# Sidechain substitutions in an antibody against a Flavobacterium DUF4833 protein

The target was a DUF4833 domain-containing protein from Flavobacterium, possibly a single domain of it: MAQKDCNAYRNGKFKLVDAASKTTYLIERKGKLQTESIVGTSDKLDFIVNWIDDCTYSLTPTPKTQEFLKSDLVVYTKIIGINAKELVLVTYIKDVPNSEIEMKVQIID

The starting binder was an antibody Fv: VH: QVQLVQSGGGLVKPGGSLRLSCAASGFTYYYDYMSWIRQAPGKGLEWVSDINVISGKTEYADFVKGRLTISRDNVKNSMYLHMNSLRVEDTAVYYCARGVLRPDVWGQGTLVTVSA VL: EIVMTQSPGTLSLSPGETATLSCRASQMVKSDFLAWYQQRRGQAPRLLIYGASNRYTDTPDRFRGSGSGTDFILTISRLEPEDFAVYYCQYDGYYPLTFGQGTKLEIK

The predicted pose of the binder on its target:
Amino acid sequence: MAQKDCNAYRNGKFKLVDAASKTTYLIERKGKLQTESIVGTSDKLDFIVNWIDDCTYSLTPTPKTQEFLKSDLVVYTKIIGINAKELVLVTYIKDVPNSEIEMKVQIID
Amino acid sequence: QVQLVQSGGGLVKPGGSLRLSCAASGFTYYYDYMSWIRQAPGKGLEWVSDINVISGKTEYADFVKGRLTISRDNVKNSMYLHMNSLRVEDTAVYYCARGVLRPDVWGQGTLVTVSA
Amino acid sequence: EIVMTQSPGTLSLSPGETATLSCRASQMVKSDFLAWYQQRRGQAPRLLIYGASNRYTDTPDRFRGSGSGTDFILTISRLEPEDFAVYYCQYDGYYPLTFGQGTKLEIK
Repeated sequence: MAQKDCNAYRNGKFKLVDAASKTTYLIERKGKLQTESIVGTSDKLDFIVNWIDDCTYSLTPTPKTQEFLKSDLVVYTKIIGINAKELVLVTYIKDVPNSEIEMKVQIID
Repeated sequence: QVQLVQSGGGLVKPGGSLRLSCAASGFTYYYDYMSWIRQAPGKGLEWVSDINVISGKTEYADFVKGRLTISRDNVKNSMYLHMNSLRVEDTAVYYCARGVLRPDVWGQGTLVTVSA
Repeated sequence: EIVMTQSPGTLSLSPGETATLSCRASQMVKSDFLAWYQQRRGQAPRLLIYGASNRYTDTPDRFRGSGSGTDFILTISRLEPEDFAVYYCQYDGYYPLTFGQGTKLEIK
């Protein structure tokens, strides 16, 4: 059952590890900016954060990020679970059926 | 251990059809692309197509001309290349690849031979 | 469409030497989107360099990328036996995502 105090995580640092690719993503959300970076590279992707409700926010890529991704896709994220170590997230694209992906991110600050 | 597993190649006559498969393991990041890149015997690499694994948006090289269609199955975490109206010139090893910004994880390749 | 032209087609060198591989774009491109790949005989390609000059994970420091605009260079210092392979450049900033035709680096 998800903990409902999503406001504590409007800002923070998180880690996502993809074991298959051995890639670690660092995610920093501060104010209206979320920066995602790949450990061991110089890649940084900036997104504009807009909170829709207490537990749901959208990520809009900045113009530079759109150029790198070759995409202007806006991703919606809902926090559905919180514990001391992790957030459980569902990401989706608005009005696209079957676009939901569940992921867990480790809380690191 | 095995990140992209390819299957579905083989020998086919001109005008024939094949479906290539690429099964991914591991987590799907919401900006992931999967790609097809081919390499004719003794020749260089040629980009064929991309698909965004979440949105399903596709891009194709001009030489495809509607003969090849990329698709995905998110439940199986798999990508397919549906090949129709095949020509001798389509003979190649077909690689699937994956990445957020560039193809940095590659399958082993599968051979498609189009011969009379 | 941007055409990537690599030179030379074949480069014959000995271990310990330095290889210089050239990649030319048909028009001005941003360095951010220039990548280099290595393909050893019988293997799938692997990413070496991205953004013209950044080494990808586990790429040895003897591989150095440089260049901008239309002209890009991959330099491989102190060649090891495993470096004798085919090298491809790719522009990945705009569709179609064009590869160069490759440079084969072979033992003299």

The site spanned the target's strands (including L16, Y25, E36, F47 and V75), a helical turn at E67–L69, and loops carrying T41–D43 and K70–L73. Heavy-chain CDR-H1 lay against the strands, while the light chain met the helical turn, K70 and the T41 loop. Numbering is sequential along each chain.

All structures and effects on binding described here came from computation, not experiment. Each trial was compared with the reference, meaning the best design up to that point.

## Trial 1: heavy-chain Y30→K

Substituting Y30→K in CDR-H1 left predicted binding about the same, and the starting design remained the reference. The tyrosine had hydrogen-bonded to target E36 and packed against V75, T91 and M103. Lysine formed a salt bridge with E36 but kept only the T91 packing, and heavy-chain Y31 lost its hydrogen bond to the target's L73 backbone. The charge pair may have offset those losses.

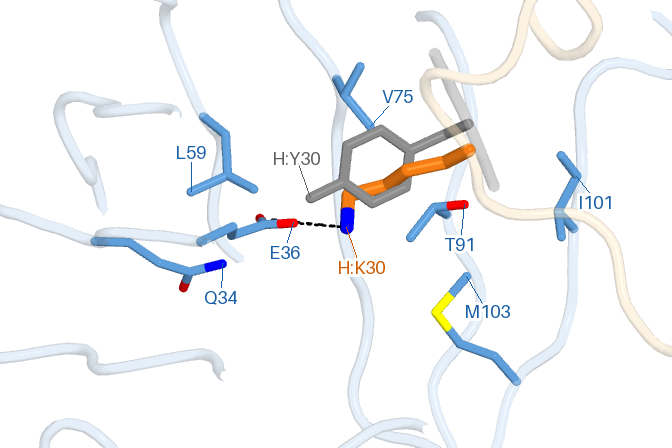
Heavy-chain Y30→K, with the old side chain gray, the new one orange, and target residues including E36, V75, T91 and M103 blue. Each close-up shows one of several predicted models, with close polar atoms joined by dashes; the description keeps to bonds found in a majority of the models.

## Trial 2: heavy-chain P103→R

With P103→R in CDR-H3, the design was a far better predicted binder and became the reference. Neither residue touched the target consistently, so contacts did not explain the gain. Replacing a rigid proline might have let the loop settle differently, or the added positive charge might have suited the acidic target residues at the site.

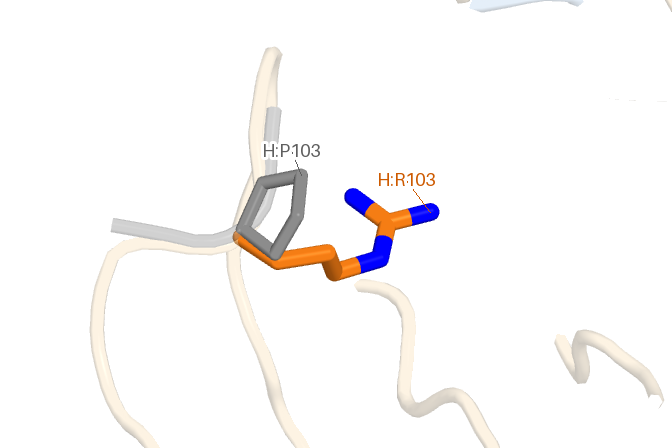
Heavy-chain P103→R, with no target residue close enough to be drawn.

## Trial 3: light-chain D32→E

The CDR-L1 substitution D32→E made no appreciable difference to the score and was not kept. Both residues packed against target F68, so lengthening the side chain while preserving its charge appeared to be tolerated.

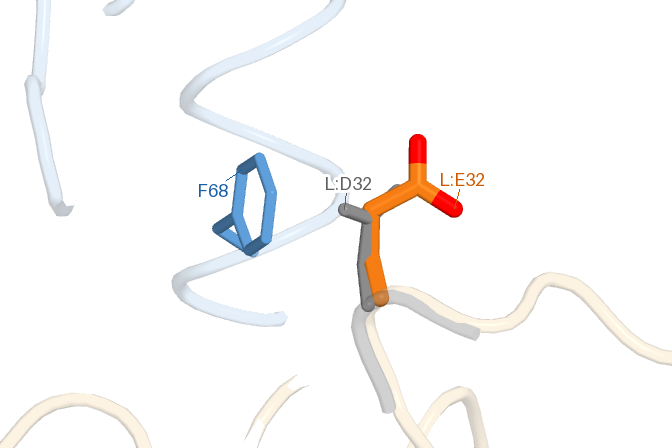
Light-chain D32→E beside target F68.

## Trial 4: light-chain L97→Y

L97→Y, in CDR-L3, was expected to bind about as well as the reference and was set aside. Leucine had only grazed target K70, whereas tyrosine packed against it. However, light-chain Y95 lost its own K70 contact, suggesting that one ring had simply taken over from another. Heavy-chain contacts with target A20 and M103 also disappeared.

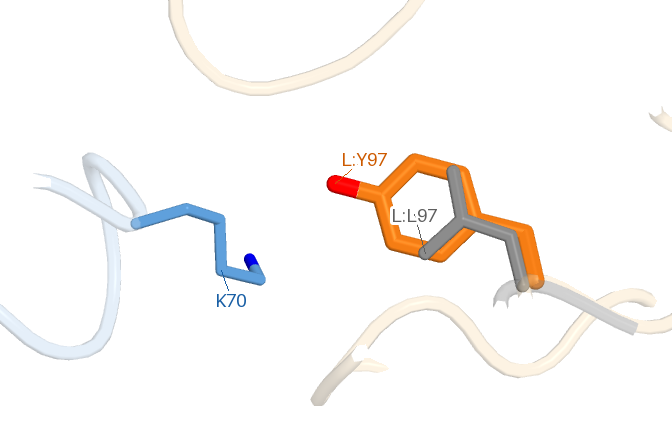
Light-chain L97→Y beside target K70.

## Trial 5: light-chain D92→R

The design carrying D92→R in CDR-L3 was a far poorer predicted binder and was dropped. The backbone of D92 had hydrogen-bonded to target K70, but arginine hardly reached that residue. Heavy-chain Y33 also lost its hydrogen bond to the target's L69 backbone, and a new salt bridge from heavy-chain R103 to target D43 did not compensate. Placing a positive charge near the lysine plausibly disturbed this part of the interface.

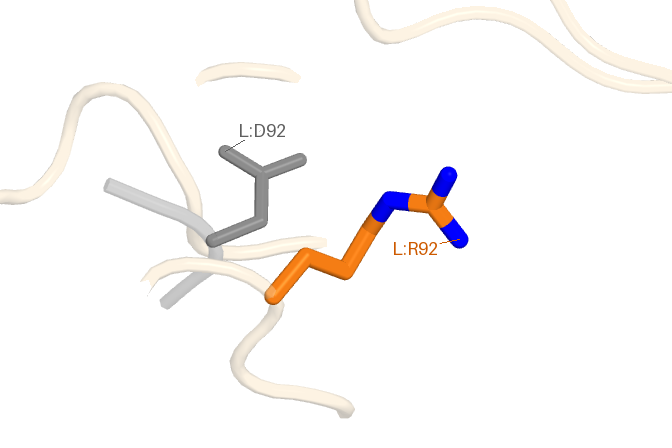
Light-chain D92→R, with no target residue close enough to be drawn.

## Trial 6: light-chain D32→K

D32→K in CDR-L1 was inferior by the score, so aspartate stayed. Lysine retained the packing against target F68 and added both packing and a salt bridge with E67, which made the loss hard to explain from contacts. Since glutamate had been tolerated, this position may prefer a negative charge, perhaps because light-chain K30 already supplied a positive one nearby.

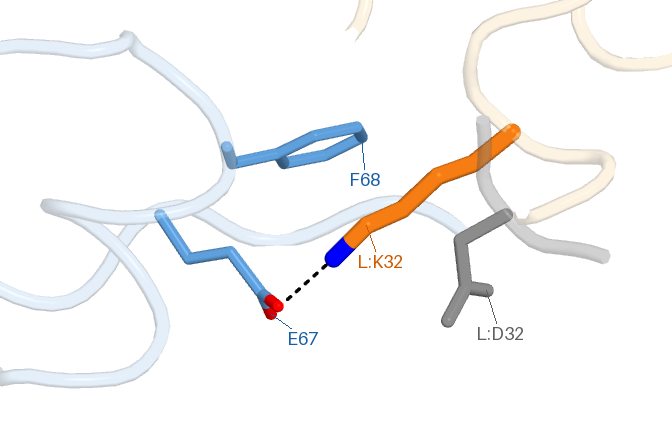
Light-chain D32→K beside target E67 and F68.

## Trial 7: light-chain K30→R

Changing CDR-L1 by K30→R gave a design expected to be a weaker binder, and it was not retained. Both residues formed a salt bridge with target E67, but only lysine also packed against it. Arginine's broad guanidinium group may have fitted less closely despite carrying the same charge.

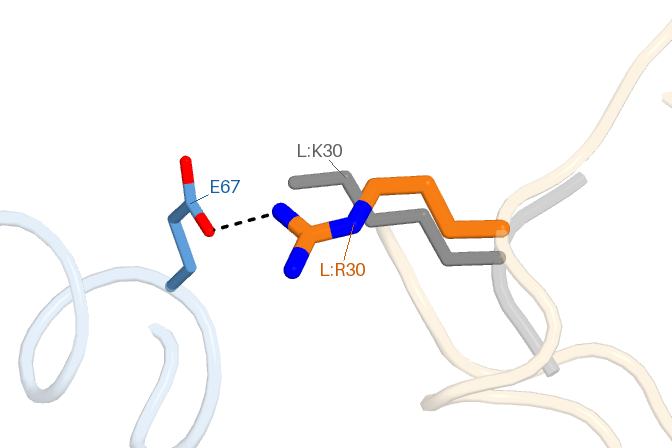
Light-chain K30→R beside target E67.

## Trial 8: heavy-chain N52→H

After N52→H in CDR-H2, the score was essentially level and the reference stood. Histidine packed against target L73, which asparagine had only brushed, while heavy-chain Y31 lost contact with target S71. These changes along the same target loop may have cancelled out.

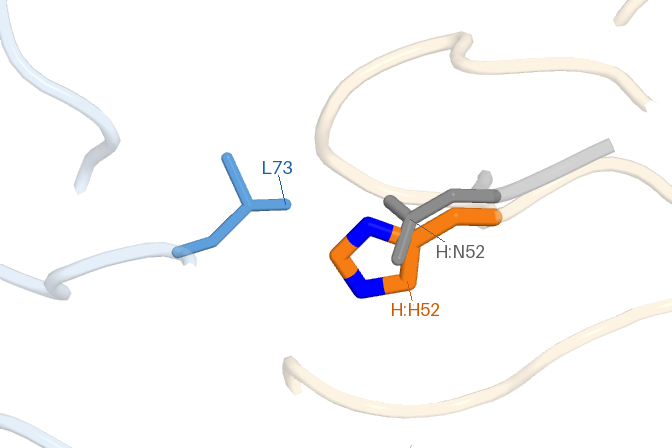
Heavy-chain N52→H beside target L73.

## Trial 9: light-chain Y50→T

The framework substitution Y50→T produced a poorer predicted binder and was discarded. Tyrosine had packed against target T41 and hydrogen-bonded to the S42 backbone, whereas threonine made only a glancing contact with D43. Although light-chain N54 gained a hydrogen bond to S42, threonine was probably too short to hold this loop as tyrosine had.

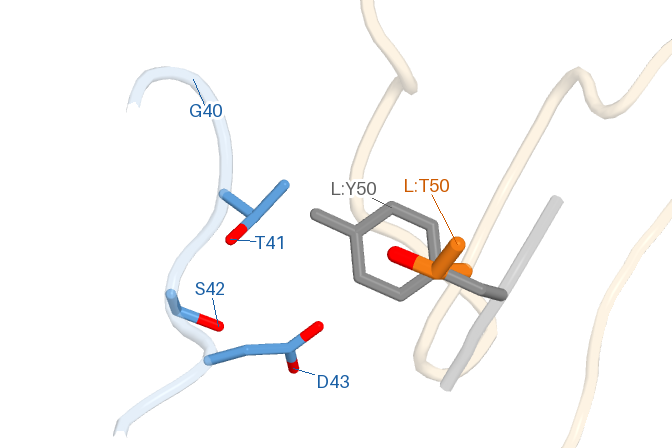
Light-chain Y50→T beside target G40, T41, S42 and D43.

## Trial 10: heavy-chain Y31→G

With Y31→G in CDR-H1, the design was expected to be a weaker binder and went no further. Tyrosine had sat among target F47, L69, S71, L73 and V75, hydrogen-bonding to the L73 backbone. Glycine kept only a faint contact with L69. Heavy-chain Y30 picked up packing against target F47 and L59, but removing the side chain altogether probably left this largely hydrophobic pocket underfilled and the loop more flexible.

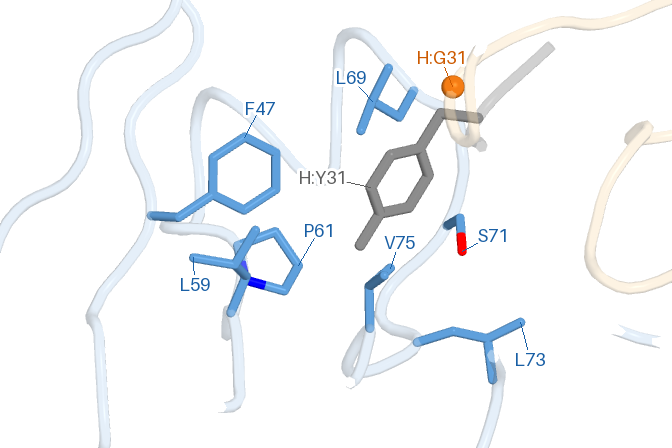
Heavy-chain Y31→G among target F47, L59, L69, S71, L73 and V75.

## Trial 11: heavy-chain I54→W

I54→W in CDR-H2 proved inferior by the score, and isoleucine was kept. Isoleucine had packed against target I93, S99 and I101. Tryptophan lost S99 but reached V75, T91 and Y92 as well. That broader footprint did not account for the result, though the bulky ring may have been awkward to accommodate.

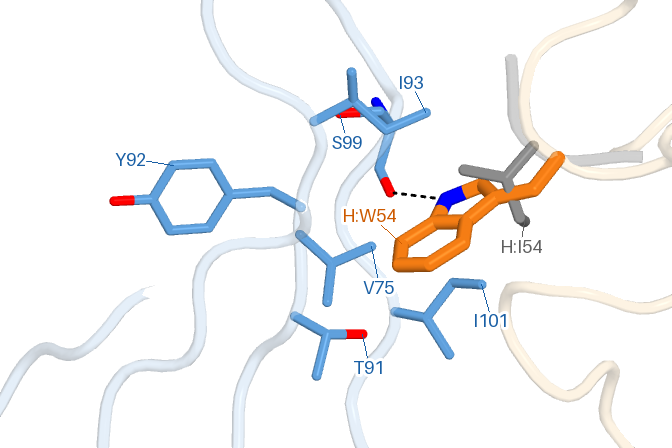
Heavy-chain I54→W among target V75, T91, Y92, I93, S99 and I101.

## Trial 12: heavy-chain Y29→Q

A poorer predicted binder resulted from Y29→Q in CDR-H1, leaving the reference unchanged. Tyrosine had packed against target L16 and Y25 while hydrogen-bonding to E36. Glutamine did neither and merely skimmed I101, and heavy-chain Y31 lost its hydrogen bond to the target's L73 backbone. A flexible polar side chain seemed unable to replace the ring on these strands.

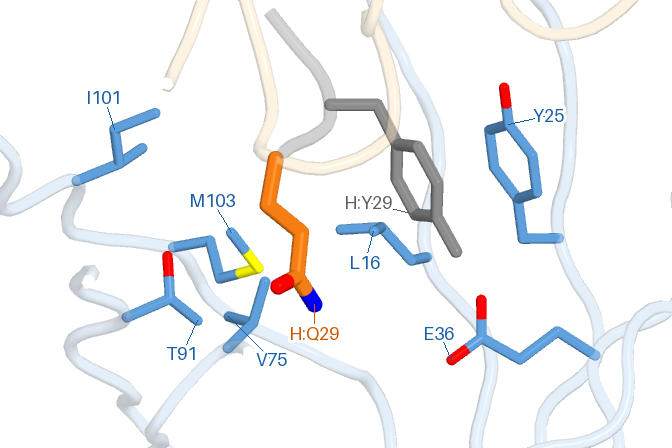
Heavy-chain Y29→Q near target L16, Y25, E36 and I101.

## Trial 13: light-chain F33→Y

The CDR-L1 variant F33→Y was expected to be a weaker binder and was not carried forward. Tyrosine preserved phenylalanine's packing against target E67 and F68 and added a hydrogen bond to E67, so the contacts offered no clear reason. One possibility was that drawing the hydroxyl out of water cost more than the bond returned.

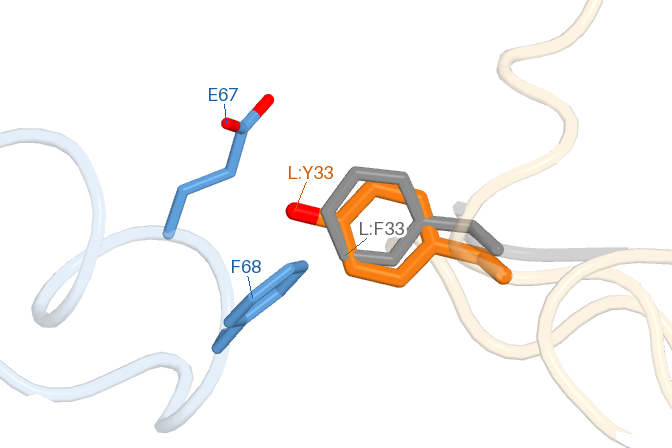
Light-chain F33→Y beside target E67 and F68.

## Trial 14: light-chain Y95→L

By the score, Y95→L in CDR-L3 was inferior, and the reference held. Tyrosine had packed against target K70, whereas leucine made no lasting contact with the target. An aromatic face can lie along a lysine's hydrocarbon chain and attract its charge, which the shorter leucine probably could not match.

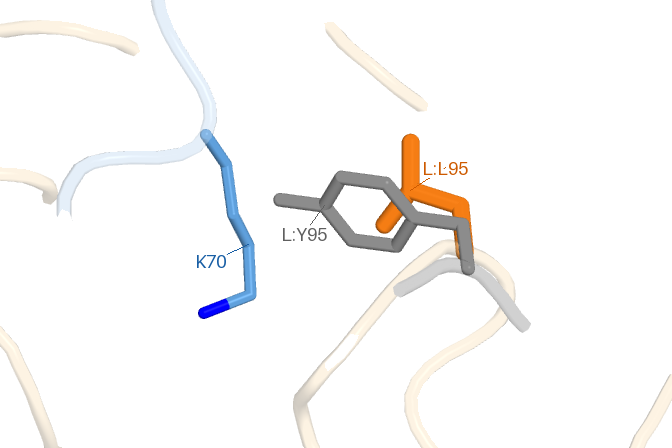
Light-chain Y95→L near target K70.

## Trial 15: heavy-chain Y29→L

Y29→L in CDR-H1 made the design a poorer predicted binder, so tyrosine remained. Leucine kept the packing against target L16 and Y25 but could not hydrogen-bond to E36. Heavy-chain Y31 took up a bond to E36 instead, giving up its contacts with target S71, L73 and V75. Together with the glutamine result, this suggested that position 29 needed both nonpolar bulk and a hydrogen-bond donor able to reach E36.

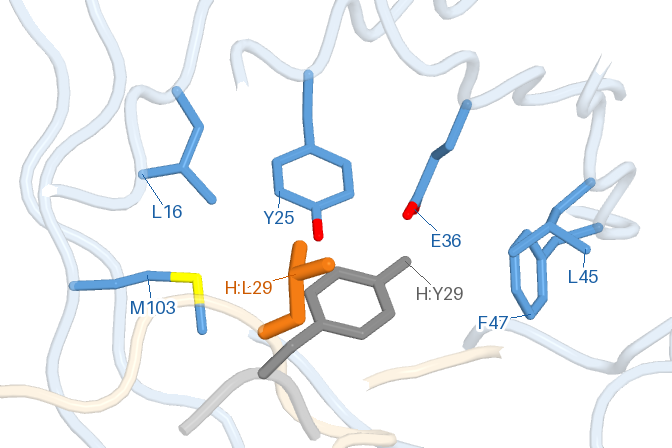
Heavy-chain Y29→L near target L16, Y25 and E36.

## Trial 16: heavy-chain Y31→L

Y31→L in CDR-H1 gave a better predicted binder, which became the reference. Of tyrosine's contacts, leucine kept only the packing against target F47, and heavy-chain Y33 lost its hydrogen bond to the target's K70 backbone. However, heavy-chain Y29, Y30 and I54 gained packing against target M103, I101 and T91, respectively. Unlike glycine, leucine may have filled enough of the pocket while letting its neighbors settle closer to the target.

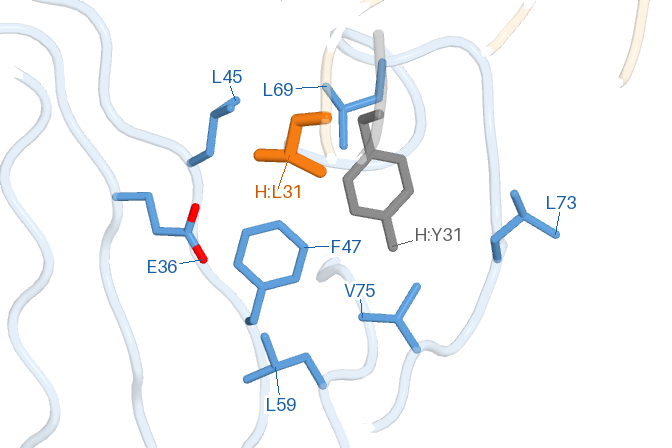
Heavy-chain Y31→L among target F47, L69, L73 and V75.

## The resulting design

The best design overall carried heavy-chain P103→R and Y31→L: VH: QVQLVQSGGGLVKPGGSLRLSCAASGFTYYLDYMSWIRQAPGKGLEWVSDINVISGKTEYADFVKGRLTISRDNVKNSMYLHMNSLRVEDTAVYYCARGVLRRDVWGQGTLVTVSA VL: EIVMTQSPGTLSLSPGETATLSCRASQMVKSDFLAWYQQRRGQAPRLLIYGASNRYTDTPDRFRGSGSGTDFILTISRLEPEDFAVYYCQYDGYYPLTFGQGTKLEIK

It was a far better predicted binder than the starting antibody, and its interface was modelled with confidence.

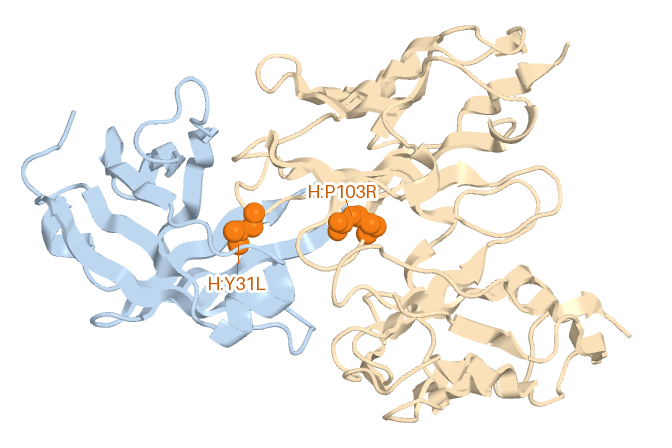
The final complex, with the target pale blue, the binder pale orange, and side chains differing from the start shown as orange spheres.

## What this target wants from a binder

On the target's strands, the predictions favored heavy-chain Y29, with its ring against L16 and Y25 and its hydroxyl at E36. Heavy-chain position 30 accepted tyrosine or lysine as another partner for E36. Medium-sized hydrophobic residues suited heavy-chain 31, against target F47, and heavy-chain 54, against target I93 and I101. Arginine was strongly favored over proline at heavy-chain 103, despite lacking a steady contact. Heavy-chain R98 and R102 formed salt bridges with target D18 and D43 in the final model, but neither was varied.

In the light chain, the predictions favored K30, an acidic residue at 32 and F33 around target E67 and F68. They also favored D92 and aromatic Y95 beside target K70, and Y50 against the T41–S42 loop.

The predictions argued against positive charge at light-chain 32 and especially 92, and against shrinking heavy-chain Y29 or light-chain Y50 and Y95. Glycine at heavy-chain 31 and tryptophan at heavy-chain 54 were also disfavored, as were the conservative light-chain substitutions K30→R and F33→Y. An added salt bridge, hydrogen bond or packing contact did not by itself make a better predicted binder.